Q: The target is fibroblast growth factor 1 isoform X1 from Anabrus simplex: MSTRSCVTVFVLLLSRLCIDRFEFTSGEWPQPVREGNPHFNRRLQLVSETGYYLTILPNGHVKGADEDSDPYTILDVLAAGVGKVKLRGVETGLYLAMDDRGILYGSDDHQDGSTVFIERPFAQYNTYESKEHRGWFVAIRKNGTAKPGPHTKLSQKSTKFLPVRGD

The starting antibody Fv, numbered sequentially along each chain, is: VH: QVQLVQSGAEVKKPGASVKLSCKASGYTFTSHFIHWVRQAPGQSLEWLGWISPNTGYTQYSQKFQDRVTITRDTSARTSYMELSSLRSGDTAVYFCARRATPSPYTPLEYWGKGTLVTVSS VL: DIQMTQSPDSLAVSLGERATINCKSSQSLLDDGVDDDLLAWYQQKPGQPPKVLIYWASNRASGVPDRFSASGSGTDFTLTISSLQAADVAVYYCHQYLEDPWTFGQGTKVEIK

Folding the sequences together gives this model.
Amino acid sequence: MSTRSCVTVFVLLLSRLCIDRFEFTSGEWPQPVREGNPHFNRRLQLVSETGYYLTILPNGHVKGADEDSDPYTILDVLAAGVGKVKLRGVETGLYLAMDDRGILYGSDDHQDGSTVFIERPFAQYNTYESKEHRGWFVAIRKNGTAKPGPHTKLSQKSTKFLPVRGD
Amino acid sequence: QVQLVQSGAEVKKPGASVKLSCKASGYTFTSHFIHWVRQAPGQSLEWLGWISPNTGYTQYSQKFQDRVTITRDTSARTSYMELSSLRSGDTAVYFCARRATPSPYTPLEYWGKGTLVTVSS
Amino acid sequence: DIQMTQSPDSLAVSLGERATINCKSSQSLLDDGVDDDLLAWYQQKPGQPPKVLIYWASNRASGVPDRFSASGSGTDFTLTISSLQAADVAVYYCHQYLEDPWTFGQGTKVEIK
């Protein structure tokens, strides 16, 4: 179990009580980051400093929701290498992705590099930088819309997310 | 070379059901939604719904949601559309189509050739 | 549902002349999240599926000749064929992909005069 200094994770051992949240998909499932560490699957919500829950809708649209009860705000955080993650909407099975214009969307293509984000701590928050488009961050504007990657930077509230337990 | 190969023409009587197929090749089948769109003779295009081949999740046009069922078989790389309780107004060419990219912000770019369904008494 | 209305229903144009097709949506097609109008233009010839010409209201799809151009925003959109060729005889549709259900205009048939 990692410390809070790198990843703010609230997944408890008992988080597997209702269903096995570790979904095994050959070739796409992140390898254990630490020497054969057990399969690591965190179910949570990401709340932007602008006050919205990151949401992946069934049609692939990404936006912020202002209600914690919205089922599309519940995400699985999947390891994708050291300091790298994929974010999967639990309800839809879609992976958060960023296209070449910096537009966020939910993708069925979980093997695409567009679904990999670099997770870094920033005080009590995390930031999520596109692996394929370095310098572009996951962001939700103060009006609840996704902010395109080219308009993002670390100094902005819109790029900072507090992980909270999604149950 | 993305290809969507559709099943052959069908003739049905009112009240029957029809199940059409759309076999995909040239790309990873589970990476893009499949849409179904129909076109009655001399009329415009009418969207029926989509399916995520990865999860099986579907969304249907409200007009058809009580009669249409879209499914897929991932091992066969095939989507199916079933329309029940057919009536003469369901006579149309039924297309399957795929978006240009996995993004919902791109239009349908790859189309099957269509399957004619004729409903006559 | 977003209603899409094209004008005219049919259009006869001499070879080499300009053809103009208009499309009006019942509500704005601008998506605040992507800052683009989610409007496409399709060409359809008899017995064939539709072929996309324009996406995001004004962007030509790959392989589409530059005699095809499009403009507009919000609710009013235009497709222009600057110099009509025999191969351009077809039915043209505008299409919104902003929200479900996705809808199409009624079509504009373009013929040689």

A: All structures and binding outcomes here are computed, not measured.

Q: With threonine in place of heavy-chain Ser103 and arginine in place of heavy-chain Tyr105, both in CDR-H3, should binding be worse?

A: Yes, it is predicted to be worse. Neither design settles into a reliable pose, so contacts cannot explain why. The starting design remains the template for further mutations.

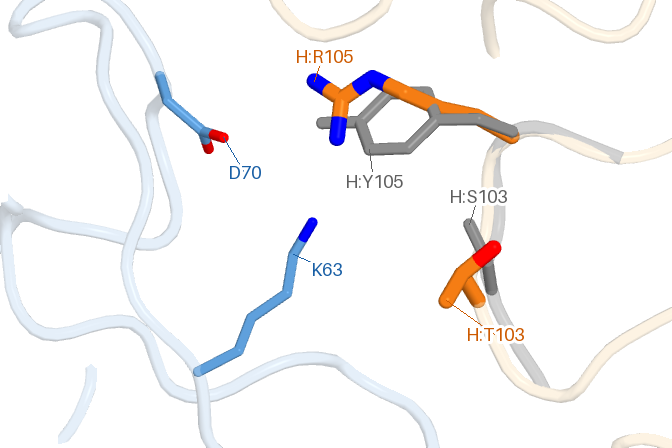
Heavy-chain Thr103 and Arg105 near target Lys63 and Asp70, with the old binder overlaid on the new pose, old side chains gray, new ones orange and target residues blue. Each close-up shows one of several predicted models, with close polar atoms joined by dashes; the discussion ignores those that don't recur across predictions.

Q: Do asparagine in place of heavy-chain Tyr105 and leucine in place of light-chain Val34, in CDR-L1, reduce the hold?

A: Yes, the predicted hold is reduced. The pose stays uncertain, and both mutations are dropped.

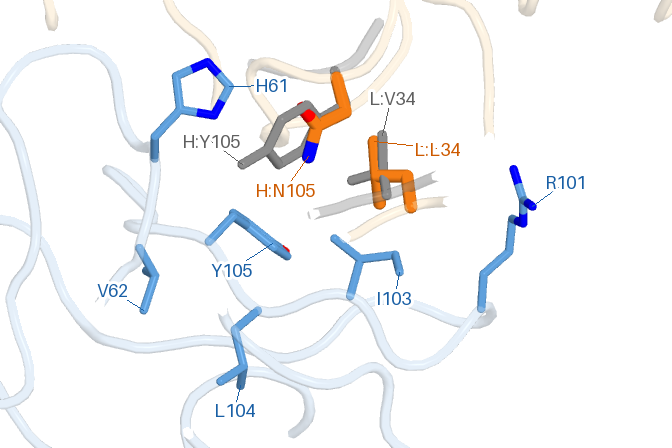
Heavy-chain Asn105 and light-chain Leu34 with target His61, Val62, Arg101 and Ile103.

Q: Judge tyrosine in place of heavy-chain Pro102 with leucine in place of heavy-chain Tyr105: does binding drop?

A: Yes, computed binding drops, again without a dependable pose. Each variant so far removes heavy-chain Tyr105, but always alongside another mutation, so the blame cannot be assigned.

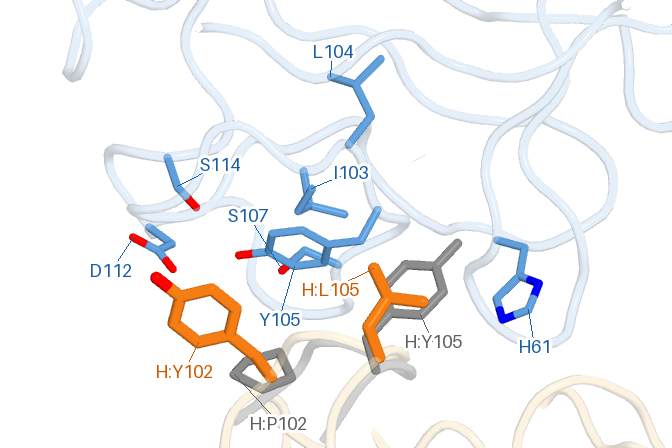
Heavy-chain Tyr102 and Leu105 with target His61, Ile103 and Tyr105.

Q: Does glutamate in place of light-chain Asp32 enhance affinity?

A: Yes, predicted affinity is greatly enhanced, and a well-defined pose emerges. This CDR-L1 glutamate hydrogen-bonds to target Asn143, rests against Thr145 and uses its backbone to bond with Arg141. The charge is unchanged, so the extra methylene's reach probably matters. This becomes the template.

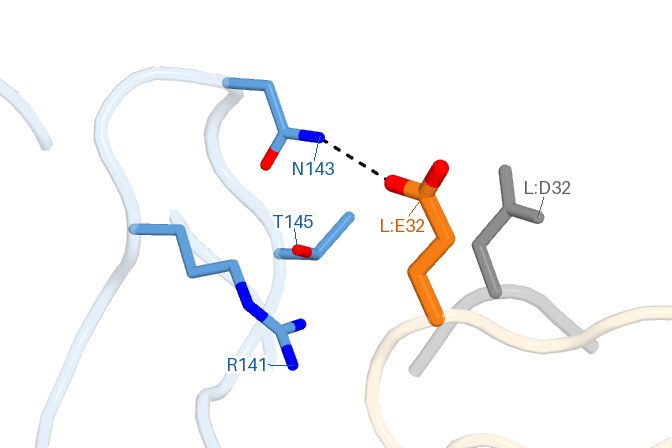
Light-chain Glu32 with target Arg141, Asn143 and Thr145.

Q: Should aspartate in place of heavy-chain Thr106, with glutamate in place of light-chain Asp31, bind worse than the template?

A: No, it should bind better, and both are kept. The contacts offer little explanation. Heavy-chain position 106 has no lasting contact before or after, light-chain Glu31 adds only a brush with target Lys63 to one with His61, and light-chain Asp36 loses its salt bridge to target Arg101.

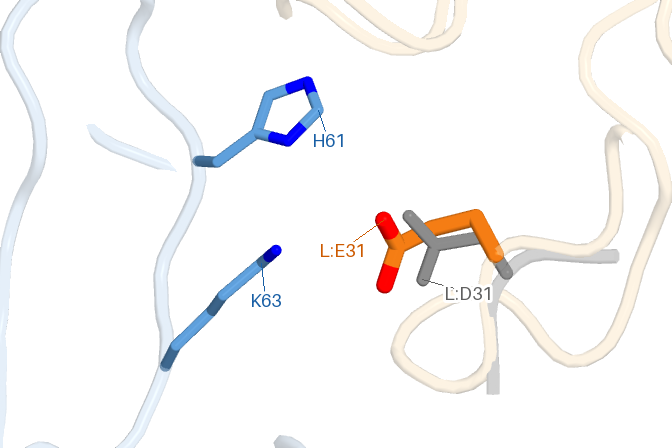
Light-chain Glu31 with target His61 and Lys63.

Q: Do tyrosine in place of heavy-chain Ser103 and valine in place of light-chain Asp35 loosen the hold?

A: Yes, the modelled hold is far weaker, and the pose becomes uncertain. In the template, the serine sits against target Tyr105, while the aspartate forms a salt bridge with target Arg141 and contacts Pro148. Tyrosine may crowd the first site, and valine cannot pair with the arginine. Either could be responsible, and neither is kept.

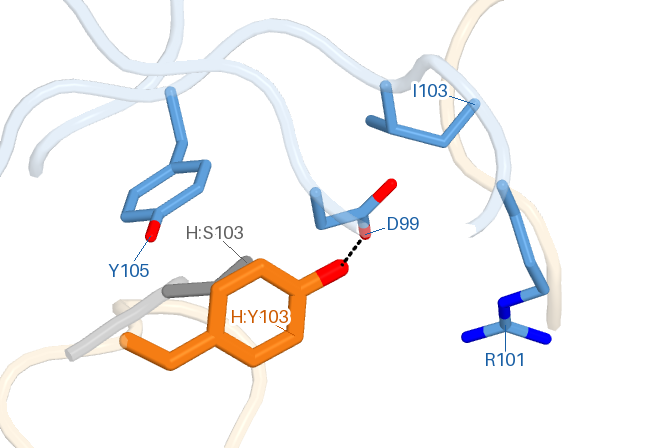
Heavy-chain Tyr103 with target Asp99, Arg101, Ile103 and Tyr105.

Q: Judge aspartate back in place of light-chain Glu32: does binding fall?

A: Yes, predicted binding falls. The backbone bond to target Arg141 and the contact with Thr145 survive, but the hydrogen bond to Asn143 goes. That supports the idea that the longer side chain is needed to reach it, and glutamate stays.

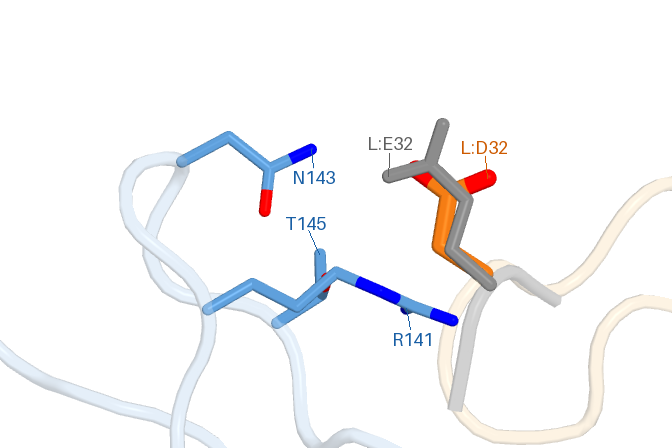
Light-chain Asp32 with target Arg141, Asn143 and Thr145.

Q: Is affinity enhanced by lysines in place of light-chain Gly33 and Tyr55?

A: No, computed affinity is sharply diminished. The glycine grazes target Ile103, Arg141, Ala146 and Pro148, and its replacement makes similarly faint contacts, shifted toward His61 and Val62. Framework position 55 loses its light touch on target Arg101. Light-chain Asp36 regains its salt bridge, but heavy-chain Phe33 and Pro104 come off target Asn59, and heavy-chain Tyr105 comes off target Tyr105. Added positive charge near the target's arginines may be unwelcome, though the mutations are not separated. Both are dropped.

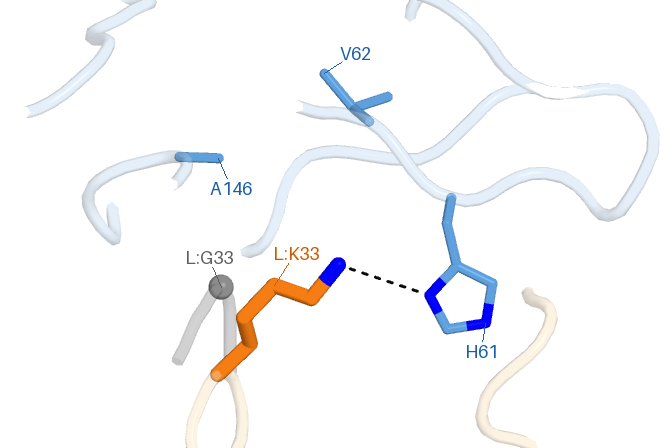
Light-chain Lys33 with target His61, Val62 and Ala146.

Q: Should leucine in place of heavy-chain Phe33 bind worse?

A: Yes, it is expected to. This CDR-H1 ring lies against target Asn59, Leu94 and Asp108, whereas leucine only skims Asp108. Heavy-chain Pro104 and Tyr105 also lose packing. The broad ring seems to fill space that leucine cannot, so it stays.

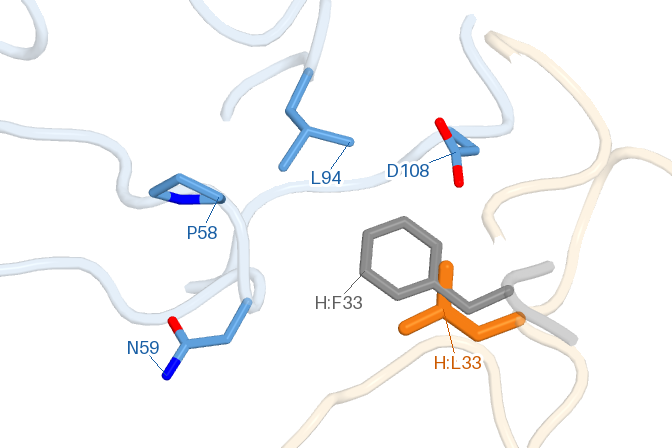
Heavy-chain Leu33 with target Pro58, Asn59, Leu94 and Asp108.

Q: Does tyrosine in place of light-chain Glu31 reduce the hold?

A: Yes, the predicted hold is reduced. Tyrosine trades faint contacts with target His61 and Lys63 for a hydrogen bond to the Val62 backbone, while heavy-chain Pro104 loses contact with target Asn59. The new bond apparently does not repay those losses, and the template stands.

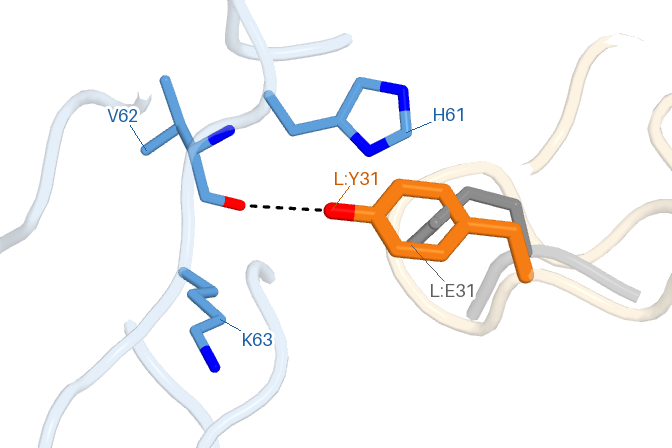
Light-chain Tyr31 with target His61, Val62 and Lys63.

Q: Judge leucine in place of heavy-chain Tyr105 on its own: does binding drop?

A: Yes, it drops steeply in the prediction, and no reliable pose remains. The tyrosine lies across target His61, Ile103 and Tyr105, all on strands. Leucine is hydrophobic but lacks the flat ring and hydroxyl, which this surface probably needs. That fits the earlier losses with arginine, asparagine and leucine, and tyrosine is retained.

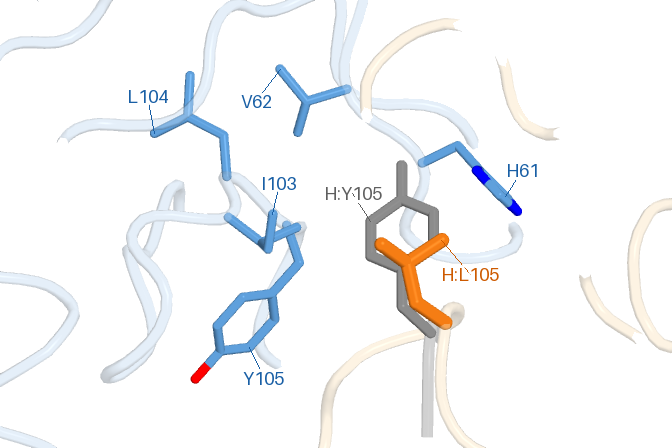
Heavy-chain Leu105 with target His61, Val62, Ile103 and Tyr105.

Q: Do arginine in place of heavy-chain Ser31 and tyrosine in place of heavy-chain Ser52 enhance affinity?

A: No, predicted affinity is much diminished, and the pose is unresolved. In the template, Ser31 of CDR-H1 contacts target Asp109, and Ser52 of CDR-H2 hydrogen-bonds to target Asp108. Arginine might seem suited to this acidic loop, but one or both replacements may be too bulky. Neither is kept.

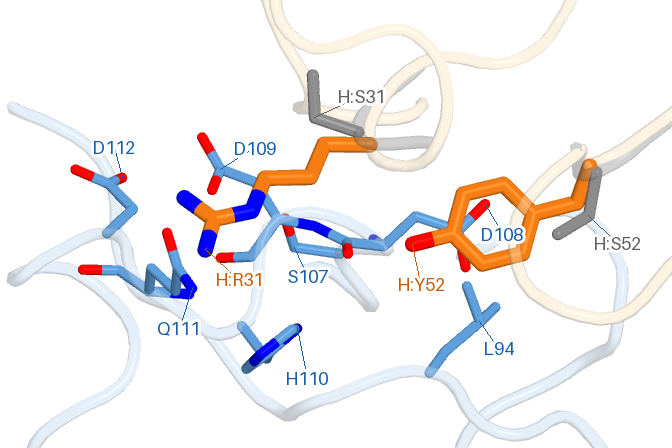
Heavy-chain Arg31 and Tyr52, overlaid on the earlier design's pose, with target Leu94, Asp108, Asp109 and His110.

Q: Should threonine in place of heavy-chain Ser52, with tyrosine in place of light-chain Leu30, bind worse?

A: No, it should bind better, and it becomes the template. Threonine packs against target Asp108 instead of hydrogen-bonding to it, while heavy-chain Asn54 and Thr55 gain hydrogen bonds to that residue. Heavy-chain Phe33, Pro104 and Tyr105 each give up a packing contact. Light-chain position 30 has no persistent contact either way. A better-seated CDR-H2 is a plausible cause, but neither mutation is tested alone.

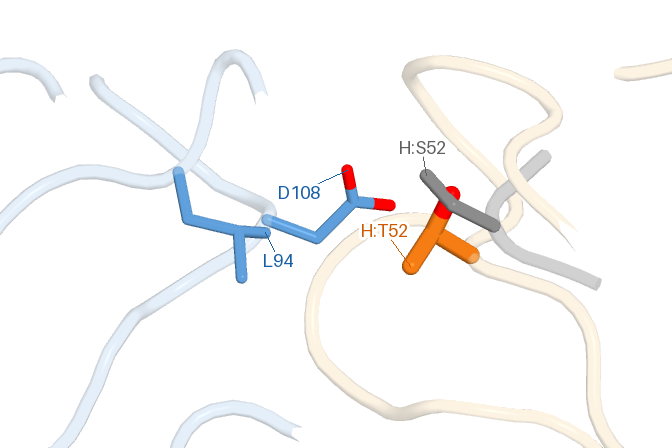
Heavy-chain Thr52 with target Leu94 and Asp108.

Q: Do tyrosine in place of heavy-chain Thr30 and phenylalanine in place of light-chain Trp56 weaken the hold?

A: Yes, the computed hold weakens. The tyrosine presses on target Asp109, where threonine only brushes Asp108 and Asp109. In CDR-L2, however, tryptophan covers target Arg101 and Ile103, which the smaller phenylalanine hardly reaches. That lost packing may outweigh the gain, though the pairing leaves this unproven. Both are dropped.

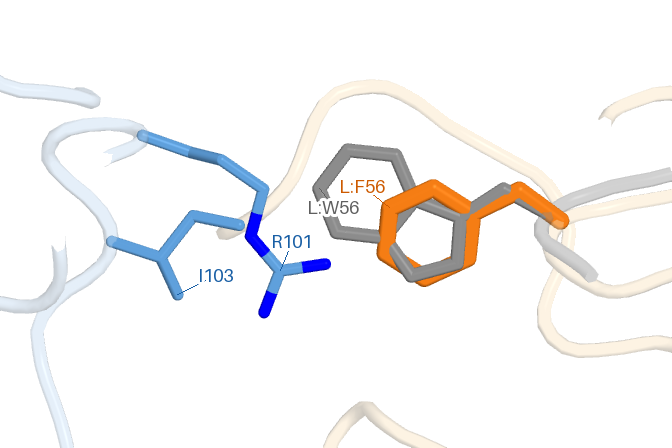
Light-chain Phe56 with target Arg101 and Ile103.

Q: Judge aspartate back in place of light-chain Glu31: does binding decline?

A: Yes, predicted binding declines. The shorter side chain loses the faint contact with target His61, and heavy-chain Tyr105 loses a hydrogen bond to the target's Val62 backbone. Glutamate may help indirectly by steadying its surroundings, and it stays.

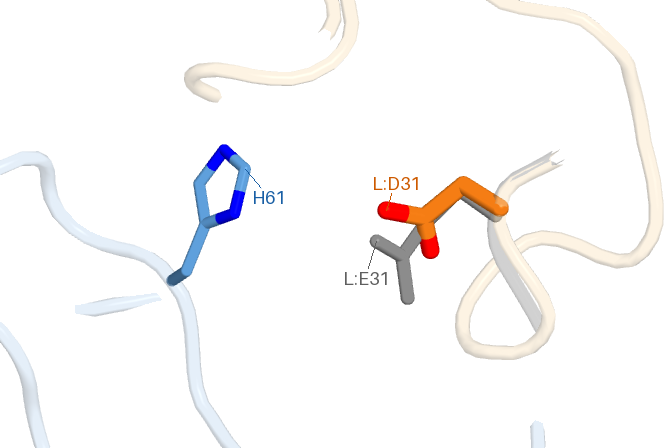
Light-chain Asp31 with target His61.

Q: Which design is best overall?

A: The one with heavy-chain Thr52 and Asp106 and light-chain Tyr30, Glu31 and Glu32. It is predicted to bind far better than the start, with a well-defined interface.

Its sequence is: VH: QVQLVQSGAEVKKPGASVKLSCKASGYTFTSHFIHWVRQAPGQSLEWLGWITPNTGYTQYSQKFQDRVTITRDTSARTSYMELSSLRSGDTAVYFCARRATPSPYDPLEYWGKGTLVTVSS VL: DIQMTQSPDSLAVSLGERATINCKSSQSLYEEGVDDDLLAWYQQKPGQPPKVLIYWASNRASGVPDRFSASGSGTDFTLTISSLQAADVAVYYCHQYLEDPWTFGQGTKVEIK

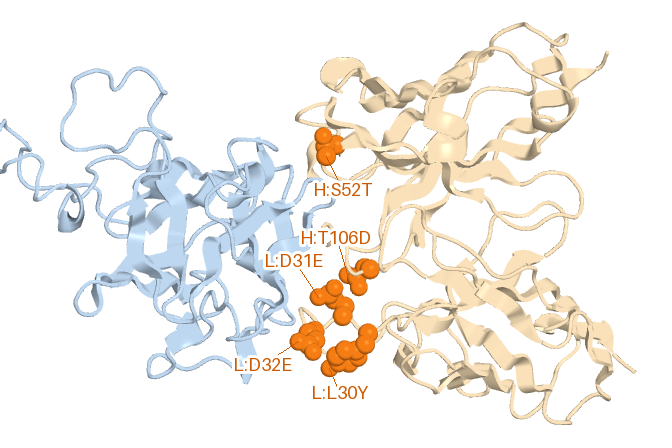
The final complex, with the target pale blue, the binder pale orange and side chains that differ from the start as orange spheres.

Q: What does this target want from a binder?

A: The predictions favor aromatic cover at three places. Heavy-chain Tyr105 lies on target His61 and Ile103 and bonds to the Val62 backbone, heavy-chain Phe33 covers target Asn59 and Leu94, and light-chain Trp56 covers target Arg101 and Ile103. Around them, heavy-chain Trp50 and Tyr57 meet target Pro58, and the compact heavy-chain Pro102, Ser103 and Pro104 fit against target Tyr105.

They also favor acidic side chains by the target's basic and polar loops. Light-chain Glu32 reaches target Asn143 and Thr145, and light-chain Asp35 pairs with target Arg141. In the final model, heavy-chain Asp106 pairs with target Arg101, despite the like charge of target Asp99 nearby. Target Asp108 appears to suit small polar neighbours: heavy-chain Thr52, Asn54 and Thr55.

The predictions argue against shrinking the aromatic side chains or shortening light-chain Glu31 and Glu32. On the weaker evidence of paired mutations, they also discourage lysines at light-chain positions 33 and 55, losing the charge at light-chain 35, and bulk at heavy-chain 31, 52 and 103.